Scientist: The target is a conserved Pseudonocardiaceae protein with a Zn-ribbon-like motif, possibly RNA-binding.

Target sequence, perhaps a single domain: MPDPSAAARLVEAFANTVDVELGTDELAEPDDLGAWLRDQGLLGEDAPVGAADHDDALRLRDGIRERLGLHVGDEPRAGLLAAANNVLRRLPVLVVVDGDAVLAAEPGLSPVRRALAALGLAWAELVITGDATRLKRCAEHSCAWVFWDTSKNRSRRWCSMRVCGNRNKARRFAARRRSAEPES

Starting 64-residue minibinder: NFHLNFSPLSKEEYEALEEEFKKMRKKLKEMKDAGETKSEEYKKLKKKFRYNGMKLDFYEYTLQ

This is the structural model for those sequences.
Amino acid sequence: MPDPSAAARLVEAFANTVDVELGTDELAEPDDLGAWLRDQGLLGEDAPVGAADHDDALRLRDGIRERLGLHVGDEPRAGLLAAANNVLRRLPVLVVVDGDAVLAAEPGLSPVRRALAALGLAWAELVITGDATRLKRCAEHSCAWVFWDTSKNRSRRWCSMRVCGNRNKARRFAARRRSAEPES
Amino acid sequence: NFHLNFSPLSKEEYEALEEEFKKMRKKLKEMKDAGETKSEEYKKLKKKFRYNGMKLDFYEYTLQ
Repeated sequence: MPDPSAAARLVEAFANTVDVELGTDELAEPDDLGAWLRDQGLLGEDAPVGAADHDDALRLRDGIRERLGLHVGDEPRAGLLAAANNVLRRLPVLVVVDGDAVLAAEPGLSPVRRALAALGLAWAELVITGDATRLKRCAEHSCAWVFWDTSKNRSRRWCSMRVCGNRNKARRFAARRRSAEPES
Repeated sequence: NFHLNFSPLSKEEYEALEEEFKKMRKKLKEMKDAGETKSEEYKKLKKKFRYNGMKLDFYEYTLQ
């Protein structure tokens, strides 16, 4: 079984800053985003986080979470995917070959925008390497927790069979009973 | 913190965790039936329950 890369760990942590089931968001306000970025080692203590930076972080997270949920089979929310790409277009990166080849945030970006670019680079790495097919949003809509699919065929649909797989089975059973009765 | 990679469990640890998981499921159901799903206690227990469910599933995967 492959170990998750540093990029996978970062994107998983970012995507899981919202907990749909509990109705919580670690990035609720700009200061919360700042605290989270500092905890990740992406932002210095004194760097300010503005409302526009916060809005863009949430758009990026929403688009990533939408992409990680494509395996679920619902109608894709093209607006979320597009909004995240618009954010990425405003986070330029450069190729810098100074010893080793490096992809780096454009130096003129503010510290918080460089942190967002680092998230974008981690996300791009997952897509390029194919690891984005292992990082998945749980198919249980009331959960939507992002997990790493360790299965050989990349076929897991739920963060846990015991937790969300069983919930899905119970829901399908109840739906079958409603369909077997006259519908309104 | 990084719940995607779990330490190997002994069989005894797995069995103990499975029993704890069953107790968590029952407690969460009781709290949900009592309308306590917005409490900090419920949220903390639900996060632990999710984590332990994934840990148990990981162990079973490694048996294959």

Where is the site?

Colleague: Mainly along target residues C143 to R167, together with the N-terminal stretch through T24. The binder's second helix supplies most contacts, helped by its first helix and N-terminal loop. Every structure and outcome here is computed, with no measurements behind it.

Scientist: Does binding rise after Y61E?

Colleague: Yes, it is predicted to rise. Near the binder's C-terminus, tyrosine hydrogen-bonds to the backbone of target T150. Glutamate also bonds to T150 and adds a salt bridge with target R156, so complementary charge probably helps. This design becomes the parent, the basis for the next step.

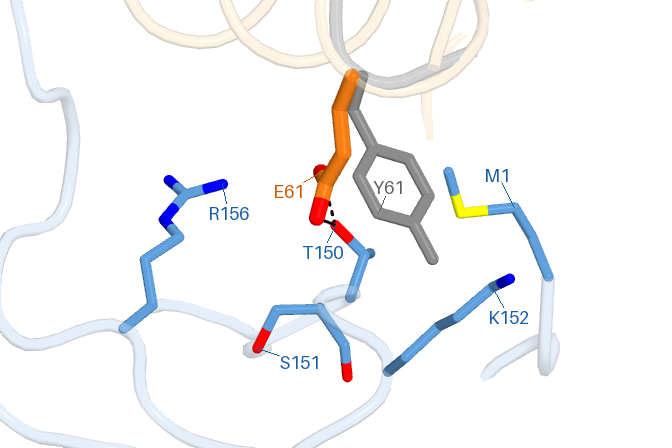
Y61E near target T150 and R156, with the old side chain gray, the new one orange and target residues blue. Throughout, dashed lines are the polar contacts of just the one model drawn; the text counts only contacts that most of the models share.

Scientist: Would F21W count as affinity-maturing?

Colleague: No, predicted affinity stays flat. In the first helix, phenylalanine rests against target R162 and V163, while tryptophan reaches only R162. The larger ring seems to offer no advantage, and the parent stays.

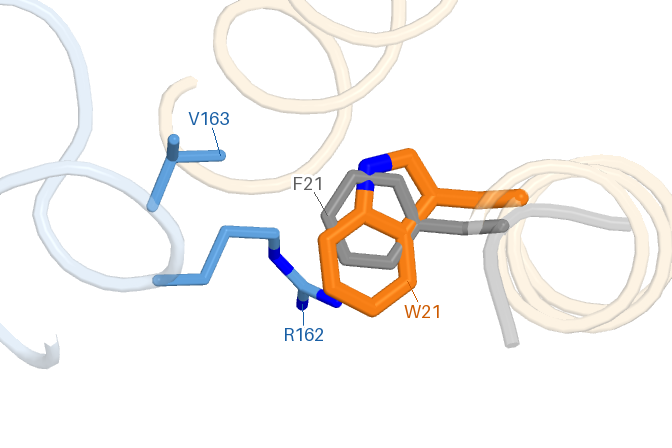
F21W beside target R162 and V163.

Scientist: What happens if we go with M54H?

Colleague: Modelled binding gets weaker. Methionine, in the second helix, lies against target W145 and C159. Histidine touches target S160 and hydrogen-bonds to the C159 backbone but leaves W145. A polar ring may be a poor substitute for that hydrophobic contact, so we keep methionine.

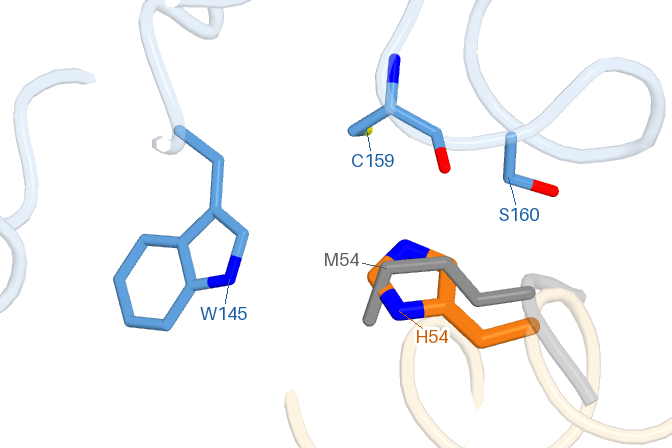
M54H among target W145, C159 and S160.

Scientist: Is L4I a gain, a loss or neutral?

Colleague: Neutral, by prediction. This loop leucine touches target P4, A8, R9, E12 and W148, whereas isoleucine retains only E12. That packing apparently contributes little, and the parent stands.

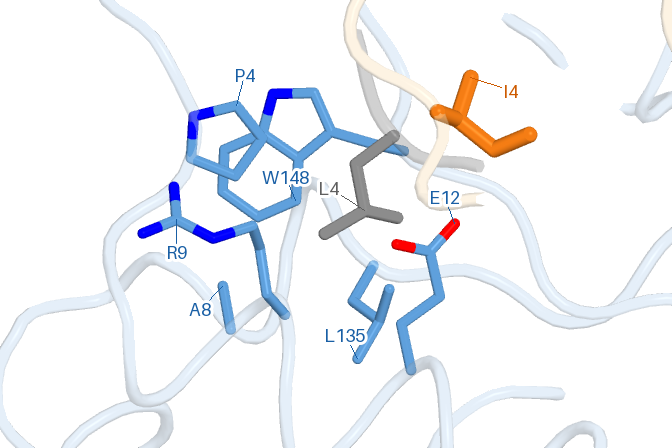
L4I near target P4, E12 and W148.

Scientist: Does binding go up with F21L and R50M together?

Colleague: No, it is predicted to fall sharply, and the pair is dropped. In the parent, second-helix R50 forms salt bridges with target D19 and E21 and leans on target W145. Methionine cannot supply that charge, and leucine removes the ring beside target R162 and V163. The variant has no reliable modelled placement, and this step cannot apportion blame.

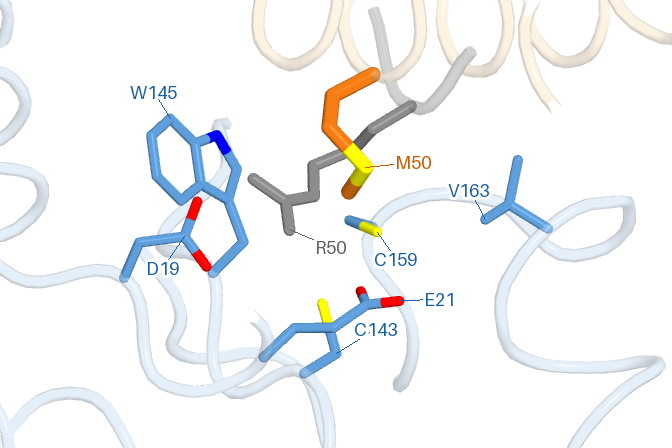
R50M near target D19, E21 and W145.

Scientist: Would R50G alone mature affinity?

Colleague: No, it erodes predicted affinity severely, again leaving the binder's placement uncertain. Glycine has no side chain to reach the target's acidic pair or W145, and it can destabilize a helix. This isolated change suggests R50 is an anchor, and we keep it.

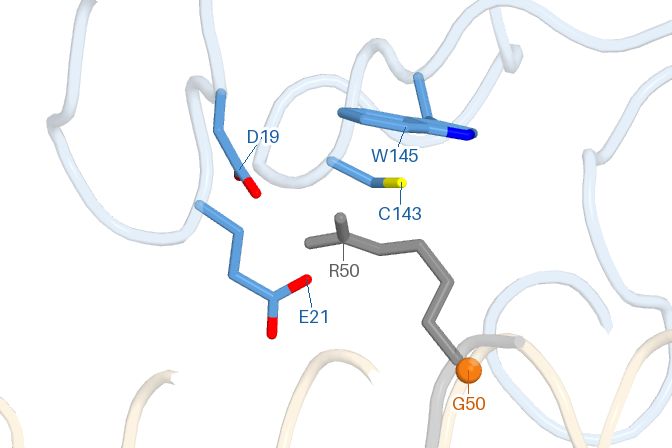
R50G with target D19, E21 and W145.

Scientist: What if we combine M54Y and F58H?

Colleague: Predicted binding is roughly unchanged. Tyrosine trades target W145 and C159 for F147 and a hydrogen bond to the W148 backbone. One helical turn along, histidine keeps phenylalanine's contact with target T150 and adds a hydrogen bond. The new bonds bring no net benefit, so the parent stays.

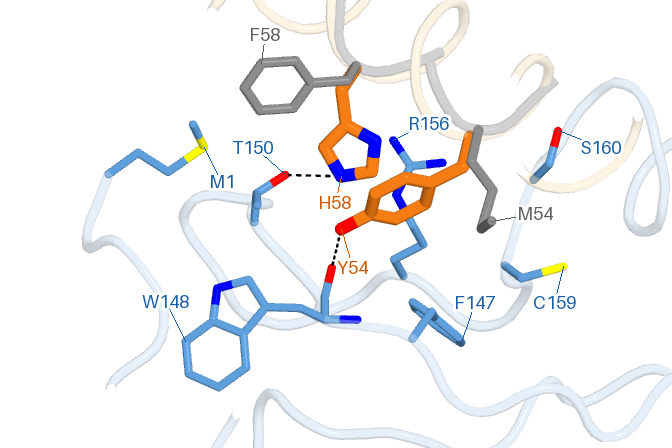
M54Y and F58H near target F147, W148 and T150.

Scientist: How would you label H3W with E61M?

Colleague: A predicted loss, so neither is kept. The loop histidine has no stable contact in the parent, while tryptophan hydrogen-bonds to target E12 and meets W148. Methionine, however, gives up the bonds to target T150 and R156, only grazing T150. That may outweigh the new loop contacts, though the effects aren't separated.

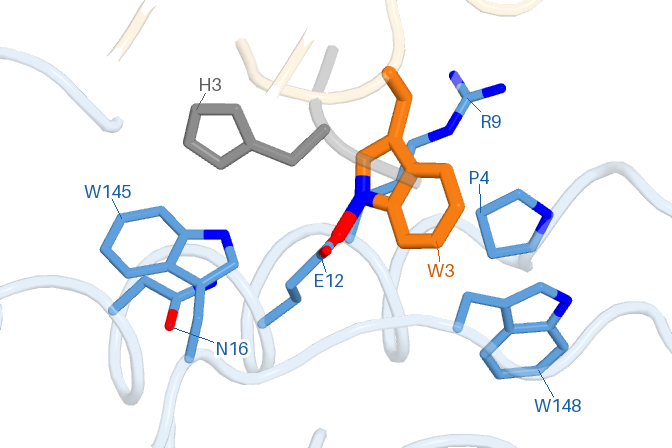
H3W near target E12 and W148.

Scientist: Does binding rise after L4Y and E60D?

Colleague: No, it stays flat in the predictions. Tyrosine keeps leucine's contacts with target E12 and W148, adding a hydrogen bond to E12 but leaving P4, A8 and R9. In the second helix, aspartate preserves glutamate's salt bridge with target R162, though binder D57 loses its own. The parent is retained.

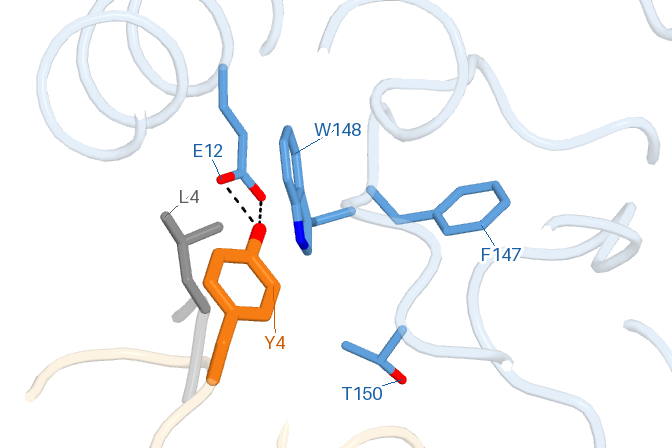
L4Y near target E12 and W148, with the old binder laid onto the new pose.

Scientist: Would M54G with E60D be affinity-maturing?

Colleague: No, predicted affinity drops steeply, and no trustworthy pose emerges. Glycine removes the side chain covering target W145 and C159 and may loosen the helix. Since E60D was tolerated alongside L4Y, suspicion falls on glycine, although it isn't tried alone. Both are discarded.

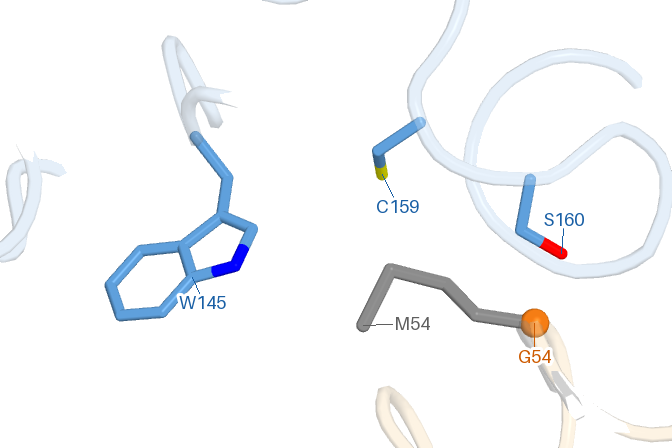
M54G beside target W145 and C159.

Scientist: What happens with F6Y and S7T?

Colleague: Predicted binding improves. Neither loop position holds a steady contact beforehand, and threonine still doesn't. Tyrosine settles against target P4, W148 and T150, while binder L4 withdraws from W148. The newly engaged ring is the likelier contributor, but the changes come together, and both enter the new parent.

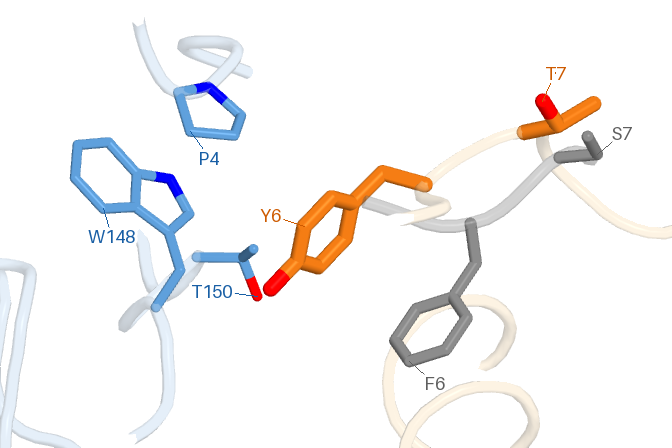
F6Y and S7T near target P4, W148 and T150.

Scientist: Gain, loss or neutral for R50S?

Colleague: A large predicted loss. Serine is short and uncharged, and only brushes target E21, S160 and V163. Binder K47 picks up target D19 and W145, yet that fails to rescue the design. Arginine's reach and charge both seem to matter, so it stays.

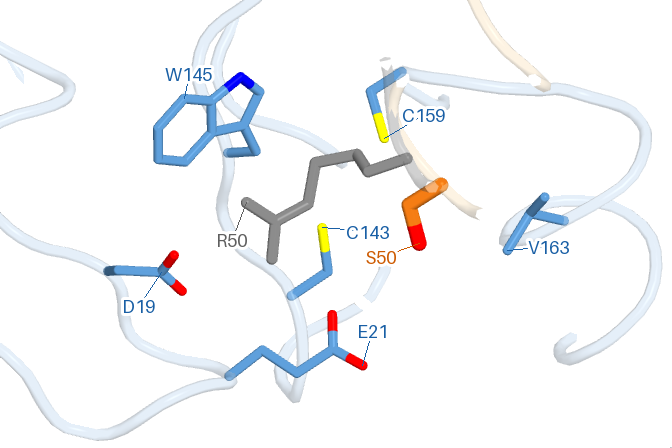
R50S near target D19, E21 and W145.

Scientist: Does binding rise with Y6F and F21H?

Colleague: No, it is expected to fall. Without the hydroxyl, the loop ring loses its hold on target P4, W148 and T150. Histidine at binder position 21 keeps target R162 but loses V163. This fits a useful role for Y6, though either change could be responsible. The parent stands.

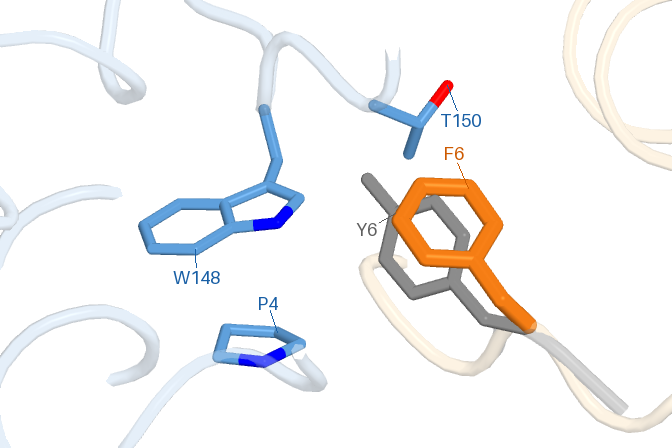
Y6F near target P4, W148 and T150.

Scientist: Would L4M with F58L mature affinity?

Colleague: Yes, predicted affinity improves, and this becomes the parent. At binder position 4, a faint touch on target R9 becomes one on E12. Leucine at 58 meets target M1 and T150, just as phenylalanine does. Elsewhere, binder Y6 gains contact with target E12, and binder D57 with target M161. The changed residues' own contacts don't explain the gain.

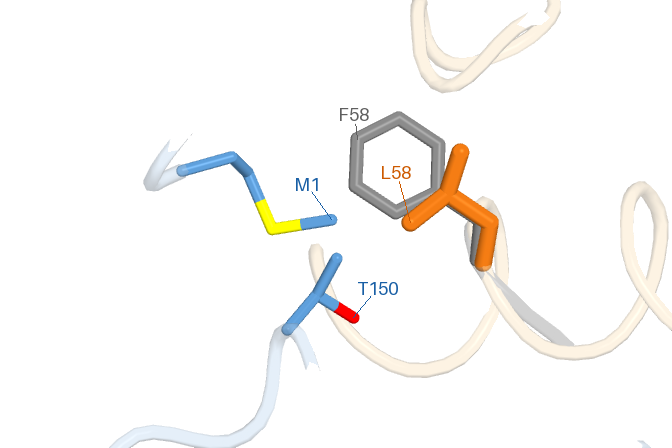
F58L beside target M1 and T150.

Scientist: What happens if we go with D57E and E61T?

Colleague: Binding is predicted to weaken. Second-helix D57 hydrogen-bonds to target S160 and the backbone of M161 and R162, and forms a salt bridge with R162. The longer glutamate retains only the M161 bond. Threonine at 61 loses the hydrogen bonds to target T150 and S151. Side-chain length plausibly matters at both positions, and neither change is kept.

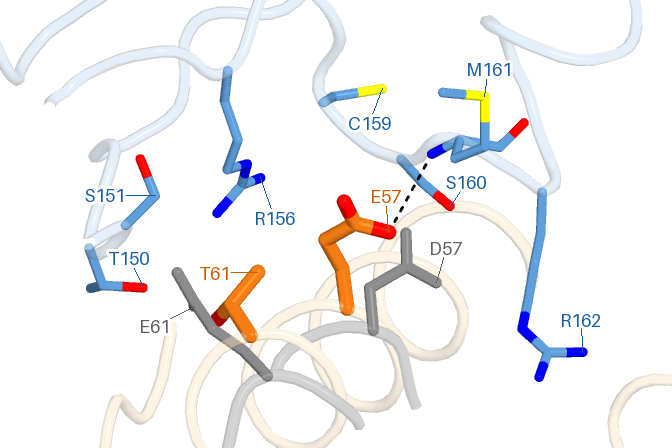
D57E and E61T near target T150, S151, S160, M161 and R162.

Scientist: Which design is best overall?

Colleague: The one carrying L4M, F6Y, S7T, F58L and Y61E. It is predicted to bind far better than the start, with a confidently modelled interface.

Its sequence: NFHMNYTPLSKEEYEALEEEFKKMRKKLKEMKDAGETKSEEYKKLKKKFRYNGMKLDLYEETLQ

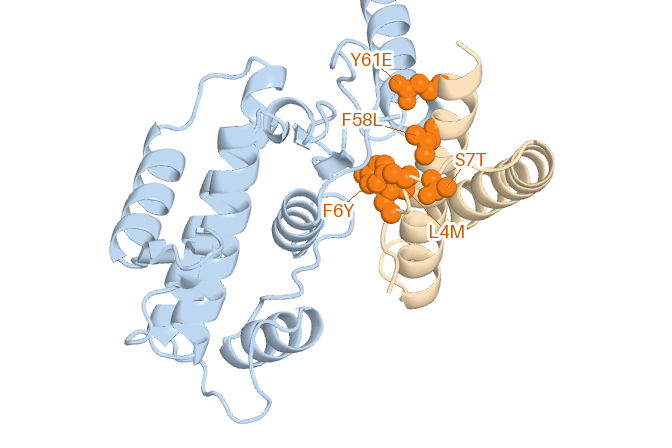
The final complex, with the target pale blue, the binder pale orange and side chains that differ from the start as orange spheres.

Scientist: So what does this target want from a binder?

Colleague: The predictions most clearly favor arginine at binder position 50, pairing with target D19 and E21 beside W145. They also favor a sizable, largely hydrophobic side chain at 54, with methionine covering target C159.

Acidic residues suit the rest of that helix. Aspartate at 57 fits target S160 through R162, and binder E60 joins first-helix E18 around R162. Glutamate at 61 bonds to target T150 and S151, though its earlier bridge to R156 is absent from the final model. Tyrosine at binder position 6 appears useful against target P4, E12 and W148, as does an aromatic ring at 21 beside target R162. Binder positions 4 and 58 look more permissive.

The predictions argue against shortening or neutralizing R50 and against histidine at 54. Less certainly, since these changes come in pairs, they disfavor glycine at 54, lengthening D57 and removing the acid at 61. Extra hydrogen bonds alone do not guarantee better predicted binding, especially when they displace existing packing.